Side-chain swaps in a nanobody against an archaeal HEPN domain protein

A tryptophan sits on one helix of the target, an archaeal HEPN domain-containing protein, where the starting nanobody's CDR1 and CDR2 loops both meet it. CDR3 covers more of the same, mostly helical, surface. All structures and outcomes here come from a predictive model, and real binding may differ.

Target: MKGYEECMGNGLLRKIPPSRQKAGESMKAAKNWIGEAEKNIQNQTFNSSVISSYLAMFHSARSILFKDGVREKSHFCIARYLEEKYAKPGSLEQKWIDLLDYYRDLRHERPIQHKFFH

Starting binder: QVQLVESGGGLVQTGDSLRLSCAASGRTSYLINMGWFRQAPGKERELVAAISLFLDSTYYADFAKGRFTISRDNAKNMLYLRMSSLKPEDTAVYYCAASPILGLTLPANQYQYWGQGTQVTVSS

The two are predicted to dock like this:
Amino acid sequence: MKGYEECMGNGLLRKIPPSRQKAGESMKAAKNWIGEAEKNIQNQTFNSSVISSYLAMFHSARSILFKDGVREKSHFCIARYLEEKYAKPGSLEQKWIDLLDYYRDLRHERPIQHKFFH
Amino acid sequence: QVQLVESGGGLVQTGDSLRLSCAASGRTSYLINMGWFRQAPGKERELVAAISLFLDSTYYADFAKGRFTISRDNAKNMLYLRMSSLKPEDTAVYYCAASPILGLTLPANQYQYWGQGTQVTVSS
Repeated sequence: MKGYEECMGNGLLRKIPPSRQKAGESMKAAKNWIGEAEKNIQNQTFNSSVISSYLAMFHSARSILFKDGVREKSHFCIARYLEEKYAKPGSLEQKWIDLLDYYRDLRHERPIQHKFFH
Repeated sequence: QVQLVESGGGLVQTGDSLRLSCAASGRTSYLINMGWFRQAPGKERELVAAISLFLDSTYYADFAKGRFTISRDNAKNMLYLRMSSLKPEDTAVYYCAASPILGLTLPANQYQYWGQGTQVTVSS
């Protein structure tokens, strides 16, 4: 499974007009999330801090996509785009892609299950 | 999935230097914040120094500024704390800690992984 190829083939990454303005807005959102996390770090649970960390990184990633004229339809596909176009060529360290995947998985990892159905 | 193992502690005299080492193993790619904490007998664990790979920044507690240096060797998966001009007040168990949380001066409850600690004793 190629990940990036599937994202493109299923329309989960689409070309759009490049926008420095939207890239800038996404970067501002990323900085805001970092600032919010720092202000509340003493009062947040670890899980809440993971969510804040994810949102900061996600908006940083979307800034890159807006600059490149790409729109994602899934958070999984934003990581696949960055991996293909930035990490593989050596413009971005793979560890940042892995971190983005790690945060995404933690955000979705433990849905509440109704034990009554067992 | 992550193990942190400290080494380099021991008994030294006032004014001596020591270098503490922390070997990280396992799935370390998510650990963007690492730091050193210390705990003296009867006291709470306190942050000594931290390094953020994401922010490319370091933090030092006031008692550590000018005497201690935190550093990391990514190729060896090692975190270091070089301590110089040691004082009896620096006597403590020193802990290496790591976290996937963004930020620099994280409280202890925001660190996910901890080493077992290494004792540093500074005699007069």

Numbering is sequential along each chain, with no antibody scheme applied. Each mutant is made from the baseline, the best design so far, and compared with it. Swaps are always in the binder.

1. L104H replaces a CDR3 leucine that has no stable target contact. Does it help or harm binding? Prediction: It helps, and becomes the baseline. H104 hydrogen-bonds to target E38, and binder S29 to target D98. A polar side chain probably suits the nearby glutamate better than leucine does.

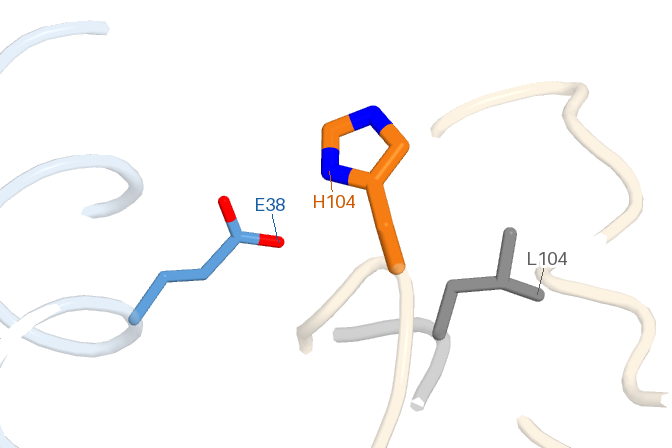
L104H beside target E38, with the old side chain gray, the new one orange and the target blue. The close-ups each come from a single predicted structure, whose polar contacts are dashed; some don't hold up in repeat predictions, and the text doesn't count them.

2. I32V, L53Y, F54Y and G103A span all three loops. Binder I32 rests on target W96 and L99, and F54 on M57 and W96, while L53 and G103 only graze the target. Is there a binding penalty? Prediction: Yes, and the baseline stays. Y53 gains a hydrogen bond to target K95, but V32 leaves W96, and bonds to target D98 and Y102 disappear. The losses may outweigh the gains.

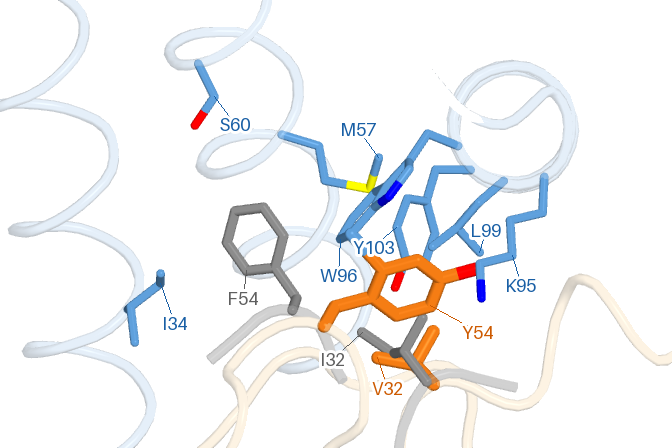
F54Y and I32V near target M57, K95, W96 and L99.

3. L106I alters a CDR3 leucine lying against target I41. For binding, is this an upgrade or a downgrade? Prediction: A downgrade, so leucine stays. I106 still meets I41, while binder S29 loses its bond to target D98. The local contacts do not explain the result.

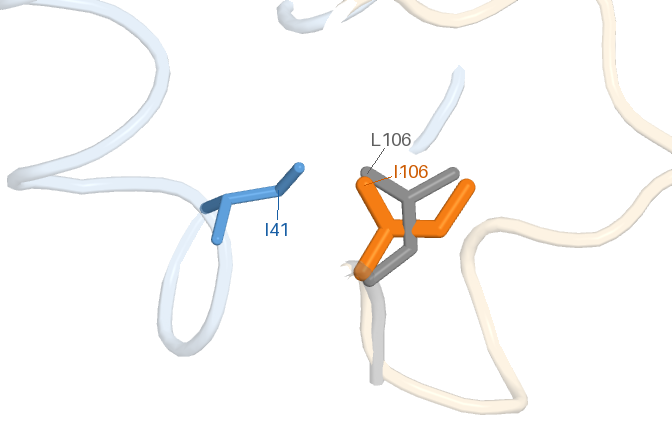
L106I beside target I41.

4. R27S, S29G, F54L and G103Q come together. Binder S29 bonds to target D98, F54 covers M57 and W96, and R27 and G103 brush Y102 and E38, respectively. Do we lose affinity? Prediction: Yes, it falls sharply, and the baseline holds. The model cannot place this mutant reliably, so no single swap can be blamed.

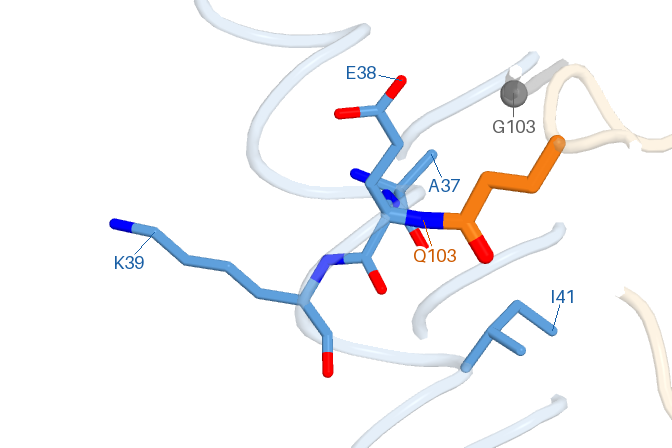
G103Q near target A37, E38 and I41.

5. Y30N, F54M, I101V and P107G replace residues touching, in order, target L99 and Y102; M57 and W96; F46, S49 and V50; and I41 and Q42. Is binding helped or harmed? Prediction: Greatly harmed, so none is kept. No dependable complex emerges, perhaps because several packing surfaces shrink at once.

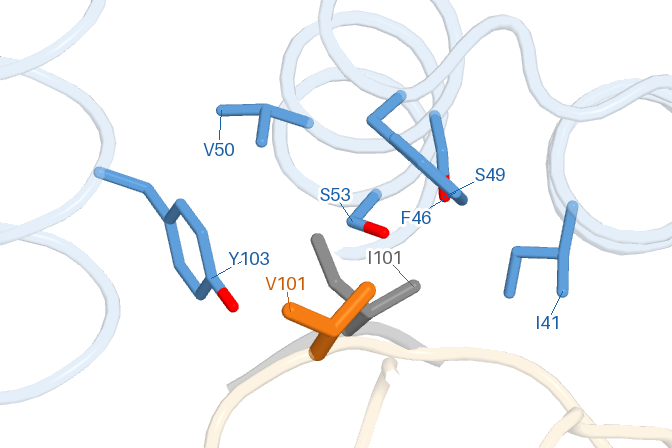
I101V among target F46, S49 and V50.

6. L53F and F54W alter CDR2, and P100I and G103S alter CDR3. Binder F54 contacts target M57 and W96, and P100 meets F46 and Y102 with a backbone bond to Y103. L53 and G103 make only glancing contact. Any cost to binding? Prediction: None; it is a gain, and the new baseline. W54 extends to target S60, S103 hydrogen-bonds to E38, and I100 keeps the backbone bond. The larger ring and added hydroxyl may both contribute.

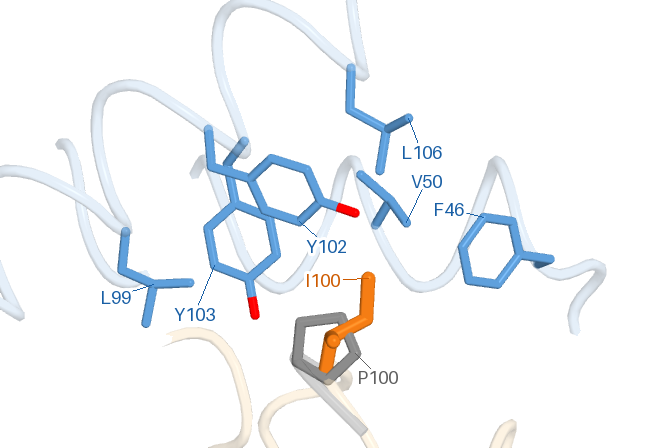
P100I near target F46, Y102 and Y103.

7. I32Y, I100F, L102F and T105V are combined. Binder I32 touches target M57, W96 and L99, I100 meets F46 and Y103, L102 meets I34 and S53, and T105 skims E38. Does binding step up or down? Prediction: Far down, leaving the baseline unchanged. The binder's placement is uncertain, and the added rings may crowd the interface.

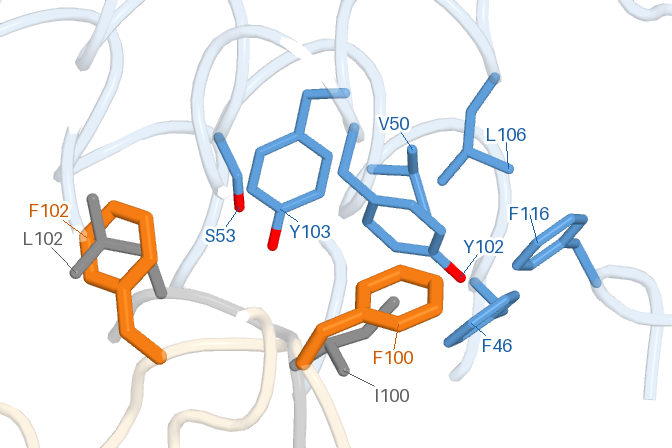
I100F and L102F near target F46, S53 and Y103.

8. Y30F, I32V and M34L all lie in CDR1. Binder Y30 lies against target D98, L99 and Y102, I32 against M57, W96 and L99, and M34 has no lasting contact. Does affinity drop? Prediction: No, it rises, and all three carry forward. F30 keeps the same partners, V32 retains only target W96, and binder L55 takes over target I34 from L102. The tyrosine hydroxyl seems dispensable, but the source of the gain is unclear.

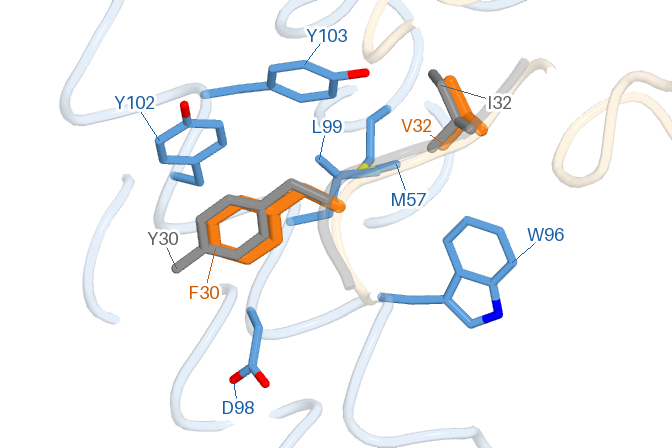
Y30F and I32V near target W96, D98, L99 and Y102.

9. F53L, L55F and H104N change residues that contact target W96, I34 and E38, respectively, with H104 also making hydrogen bonds. Do they help or harm binding? Prediction: They harm it badly and are dropped. The model finds no convincing arrangement. Asparagine's shorter reach or the bulk of F55 could be involved.

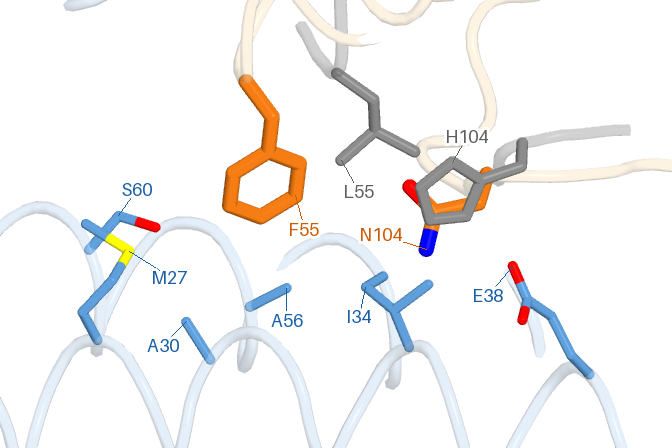
H104N and L55F near target I34, E38 and A56.

10. L55I and L106R replace leucines resting on target I34 and I41. Does binding pay a penalty? Prediction: Yes, a heavy one, so the baseline stands. There is no trustworthy complex to inspect, though a charged arginine plausibly sits poorly against nonpolar I41.

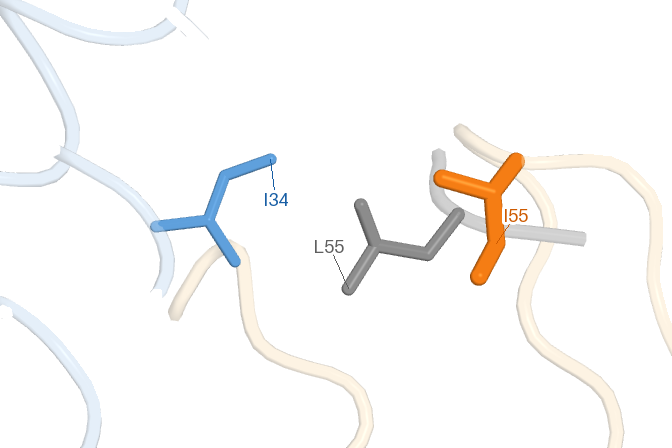
L55I beside target I34.

11. S29Q, F53K, L102N and S103N arrive together. Binder S29 brushes target K95, F53 touches W96, L102 meets S53 and M57, and S103 bonds to E38. Is this a binding upgrade or downgrade? Prediction: A steep downgrade, and it is discarded. No bound position is clear. Polar replacements for F53 and L102 may sacrifice hydrophobic packing.

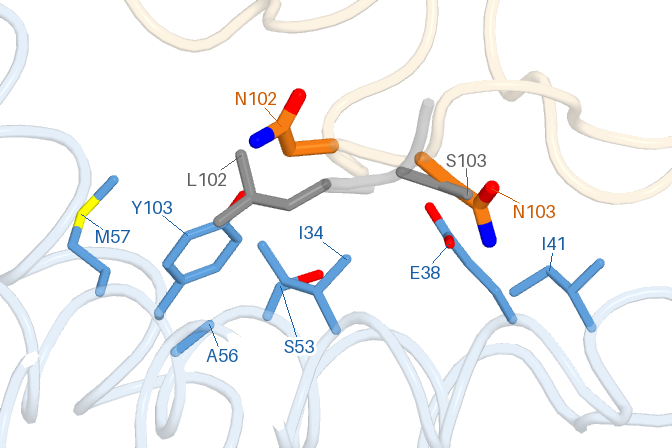
L102N and S103N laid onto the baseline's pose, near target E38, S53 and M57.

12. F30M, V32L and Q112V alter residues touching, in order, target D98, L99 and Y102; W96; and F46. If we make them, do we lose affinity? Prediction: Yes, a great deal, and the baseline remains. V112 adds target F117, but M30 loses D98, L32 moves from W96 to L99 and Y103, and CDR3 bonds to the backbone of target I41 and Q42 vanish. This suggests a disturbed fit across the site.

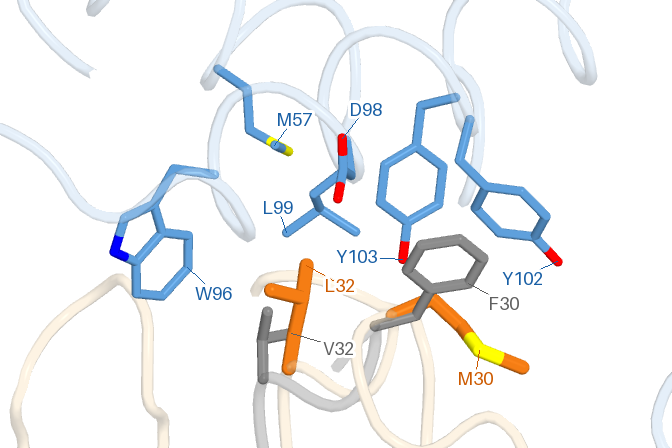
F30M and V32L near target W96, D98, L99 and Y103.

13. L31F changes a CDR1 residue that grazes target K95, and S52N a CDR2 residue without a consistent partner. Do they aid or hurt binding? Prediction: They aid it, giving a new baseline. Neither gains a contact. Binder L102 regains target I34 from L55, and S103 trades its E38 hydrogen bond for packing. The benefit may be indirect, through loop shape.

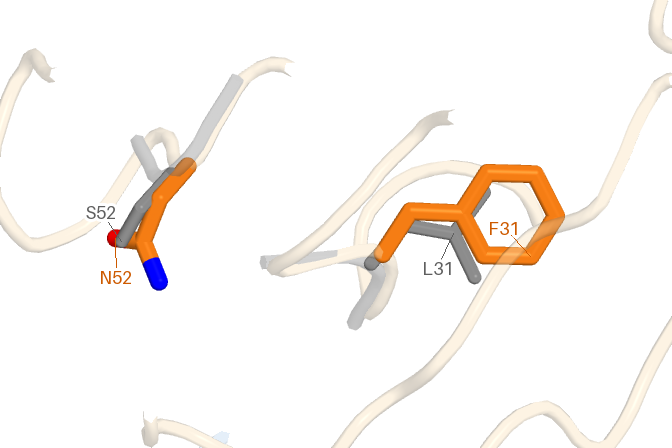
L31F and S52N, with no target residue close enough to draw.

14. F30Y, I100P and S103G restore starting residues, alongside P107S. Binder F30 contacts target D98, L99 and Y102; I100 contacts F46, Y102 and Y103; S103 meets E38; and P107 meets I41 and Q42. Any binding penalty? Prediction: Yes, a large one, so nothing carries forward. Y30 loses target D98, G103 and S107 make only faint contact, and binder L106 leaves target I41. Uncovering I41 is one plausible cause.

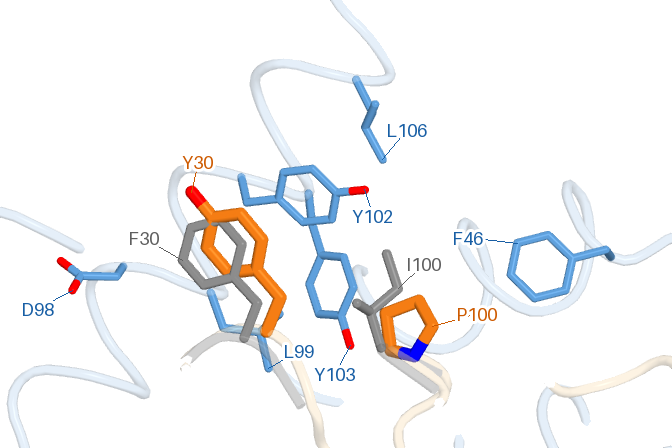
I100P and F30Y near target F46, L99 and Y102.

15. S29Q, F30V, W54L and S103Y are combined. Binder S29 skims target K95, F30 covers D98, L99 and Y102, W54 spans M57, S60 and W96, and S103 touches E38. Is binding better or worse? Prediction: Much worse, and the baseline holds. Y103 gains hydrogen bonds to target S52 and S53, but V30 loses D98 and L54 keeps only W96. The new bonds apparently cannot offset the lost aromatic packing, or the tyrosine itself strains the loop.

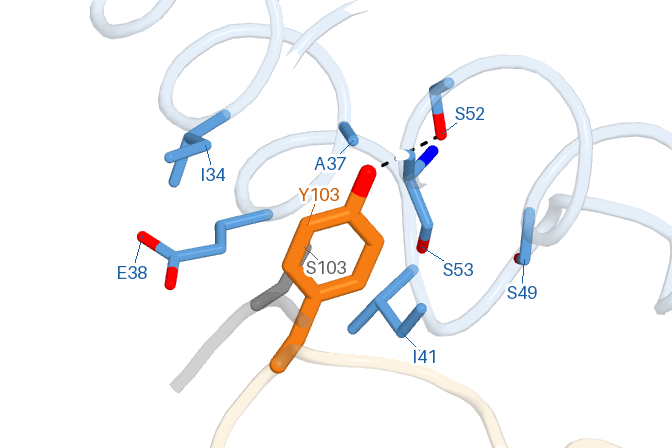
S103Y among target I34, E38, S52 and S53.

16. F53L, I100P, S103V and H104L are made together. Binder F53 touches target W96, I100 meets F46, Y102 and Y103, and S103 and H104 engage E38. Is affinity lost? Prediction: Yes, it falls, and the swaps are not kept. V103 nestles against target A37, E38 and I41, but L53 loosens from W96 and L104 has no stable partner. Losing histidine's bonds to E38 probably contributes, consistent with mutant 1.

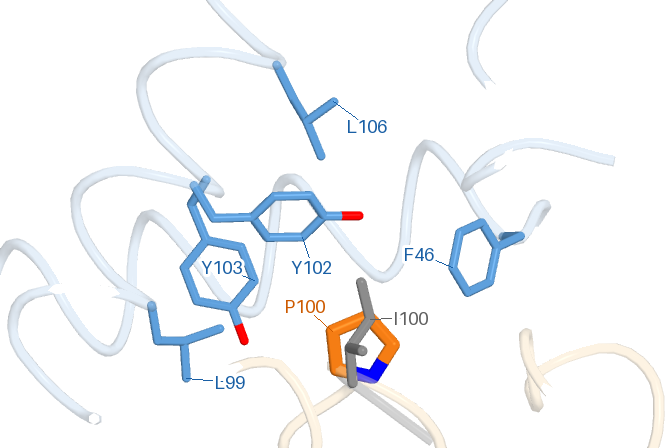
I100P near target F46, Y102 and Y103.

The best design is mutant 13, predicted to bind far better than the start. It carries Y30F, L31F, I32V, M34L, S52N, L53F, F54W, P100I, G103S and L104H.

Final binder: QVQLVESGGGLVQTGDSLRLSCAASGRTSFFVNLGWFRQAPGKERELVAAINFWLDSTYYADFAKGRFTISRDNAKNMLYLRMSSLKPEDTAVYYCAASIILSHTLPANQYQYWGQGTQVTVSS

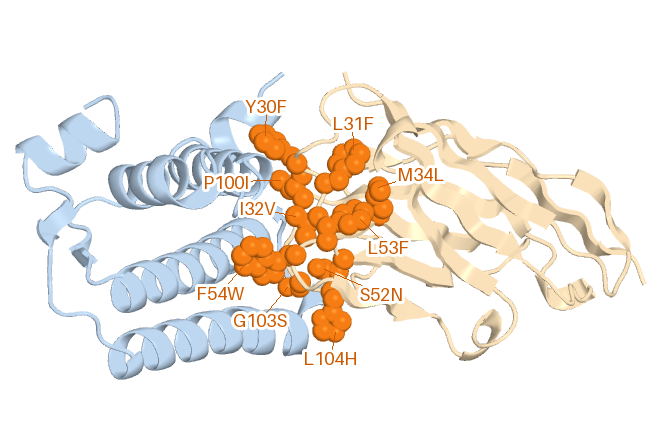
The final complex, with the target pale blue, the binder pale orange and side chains that differ from the start as orange spheres.

The predictions favor aromatic residues in CDR1 and CDR2: F30 against target D98, L99 and Y102, and F53 and W54 around target W96. In CDR3 they favor aliphatic I100, I101 and L102 across target F46, V50, S53 and M57, with L106 and P107 covering target I41. Polar residues complete the interface: binder S103 and H104 face target E38, while N109 and Q110 hydrogen-bond to the target backbone at I41, Q42 and Q44.

The predictions disfavor mutants that remove the rings at binder positions 30 and 54, add rings at 32, 100 and 102 together, or put polar side chains on the hydrophobic contacts. Only the preferences for histidine over leucine at 104 and leucine over isoleucine at 106 rest on single swaps. The rest are inferred from grouped swaps and modelled contacts.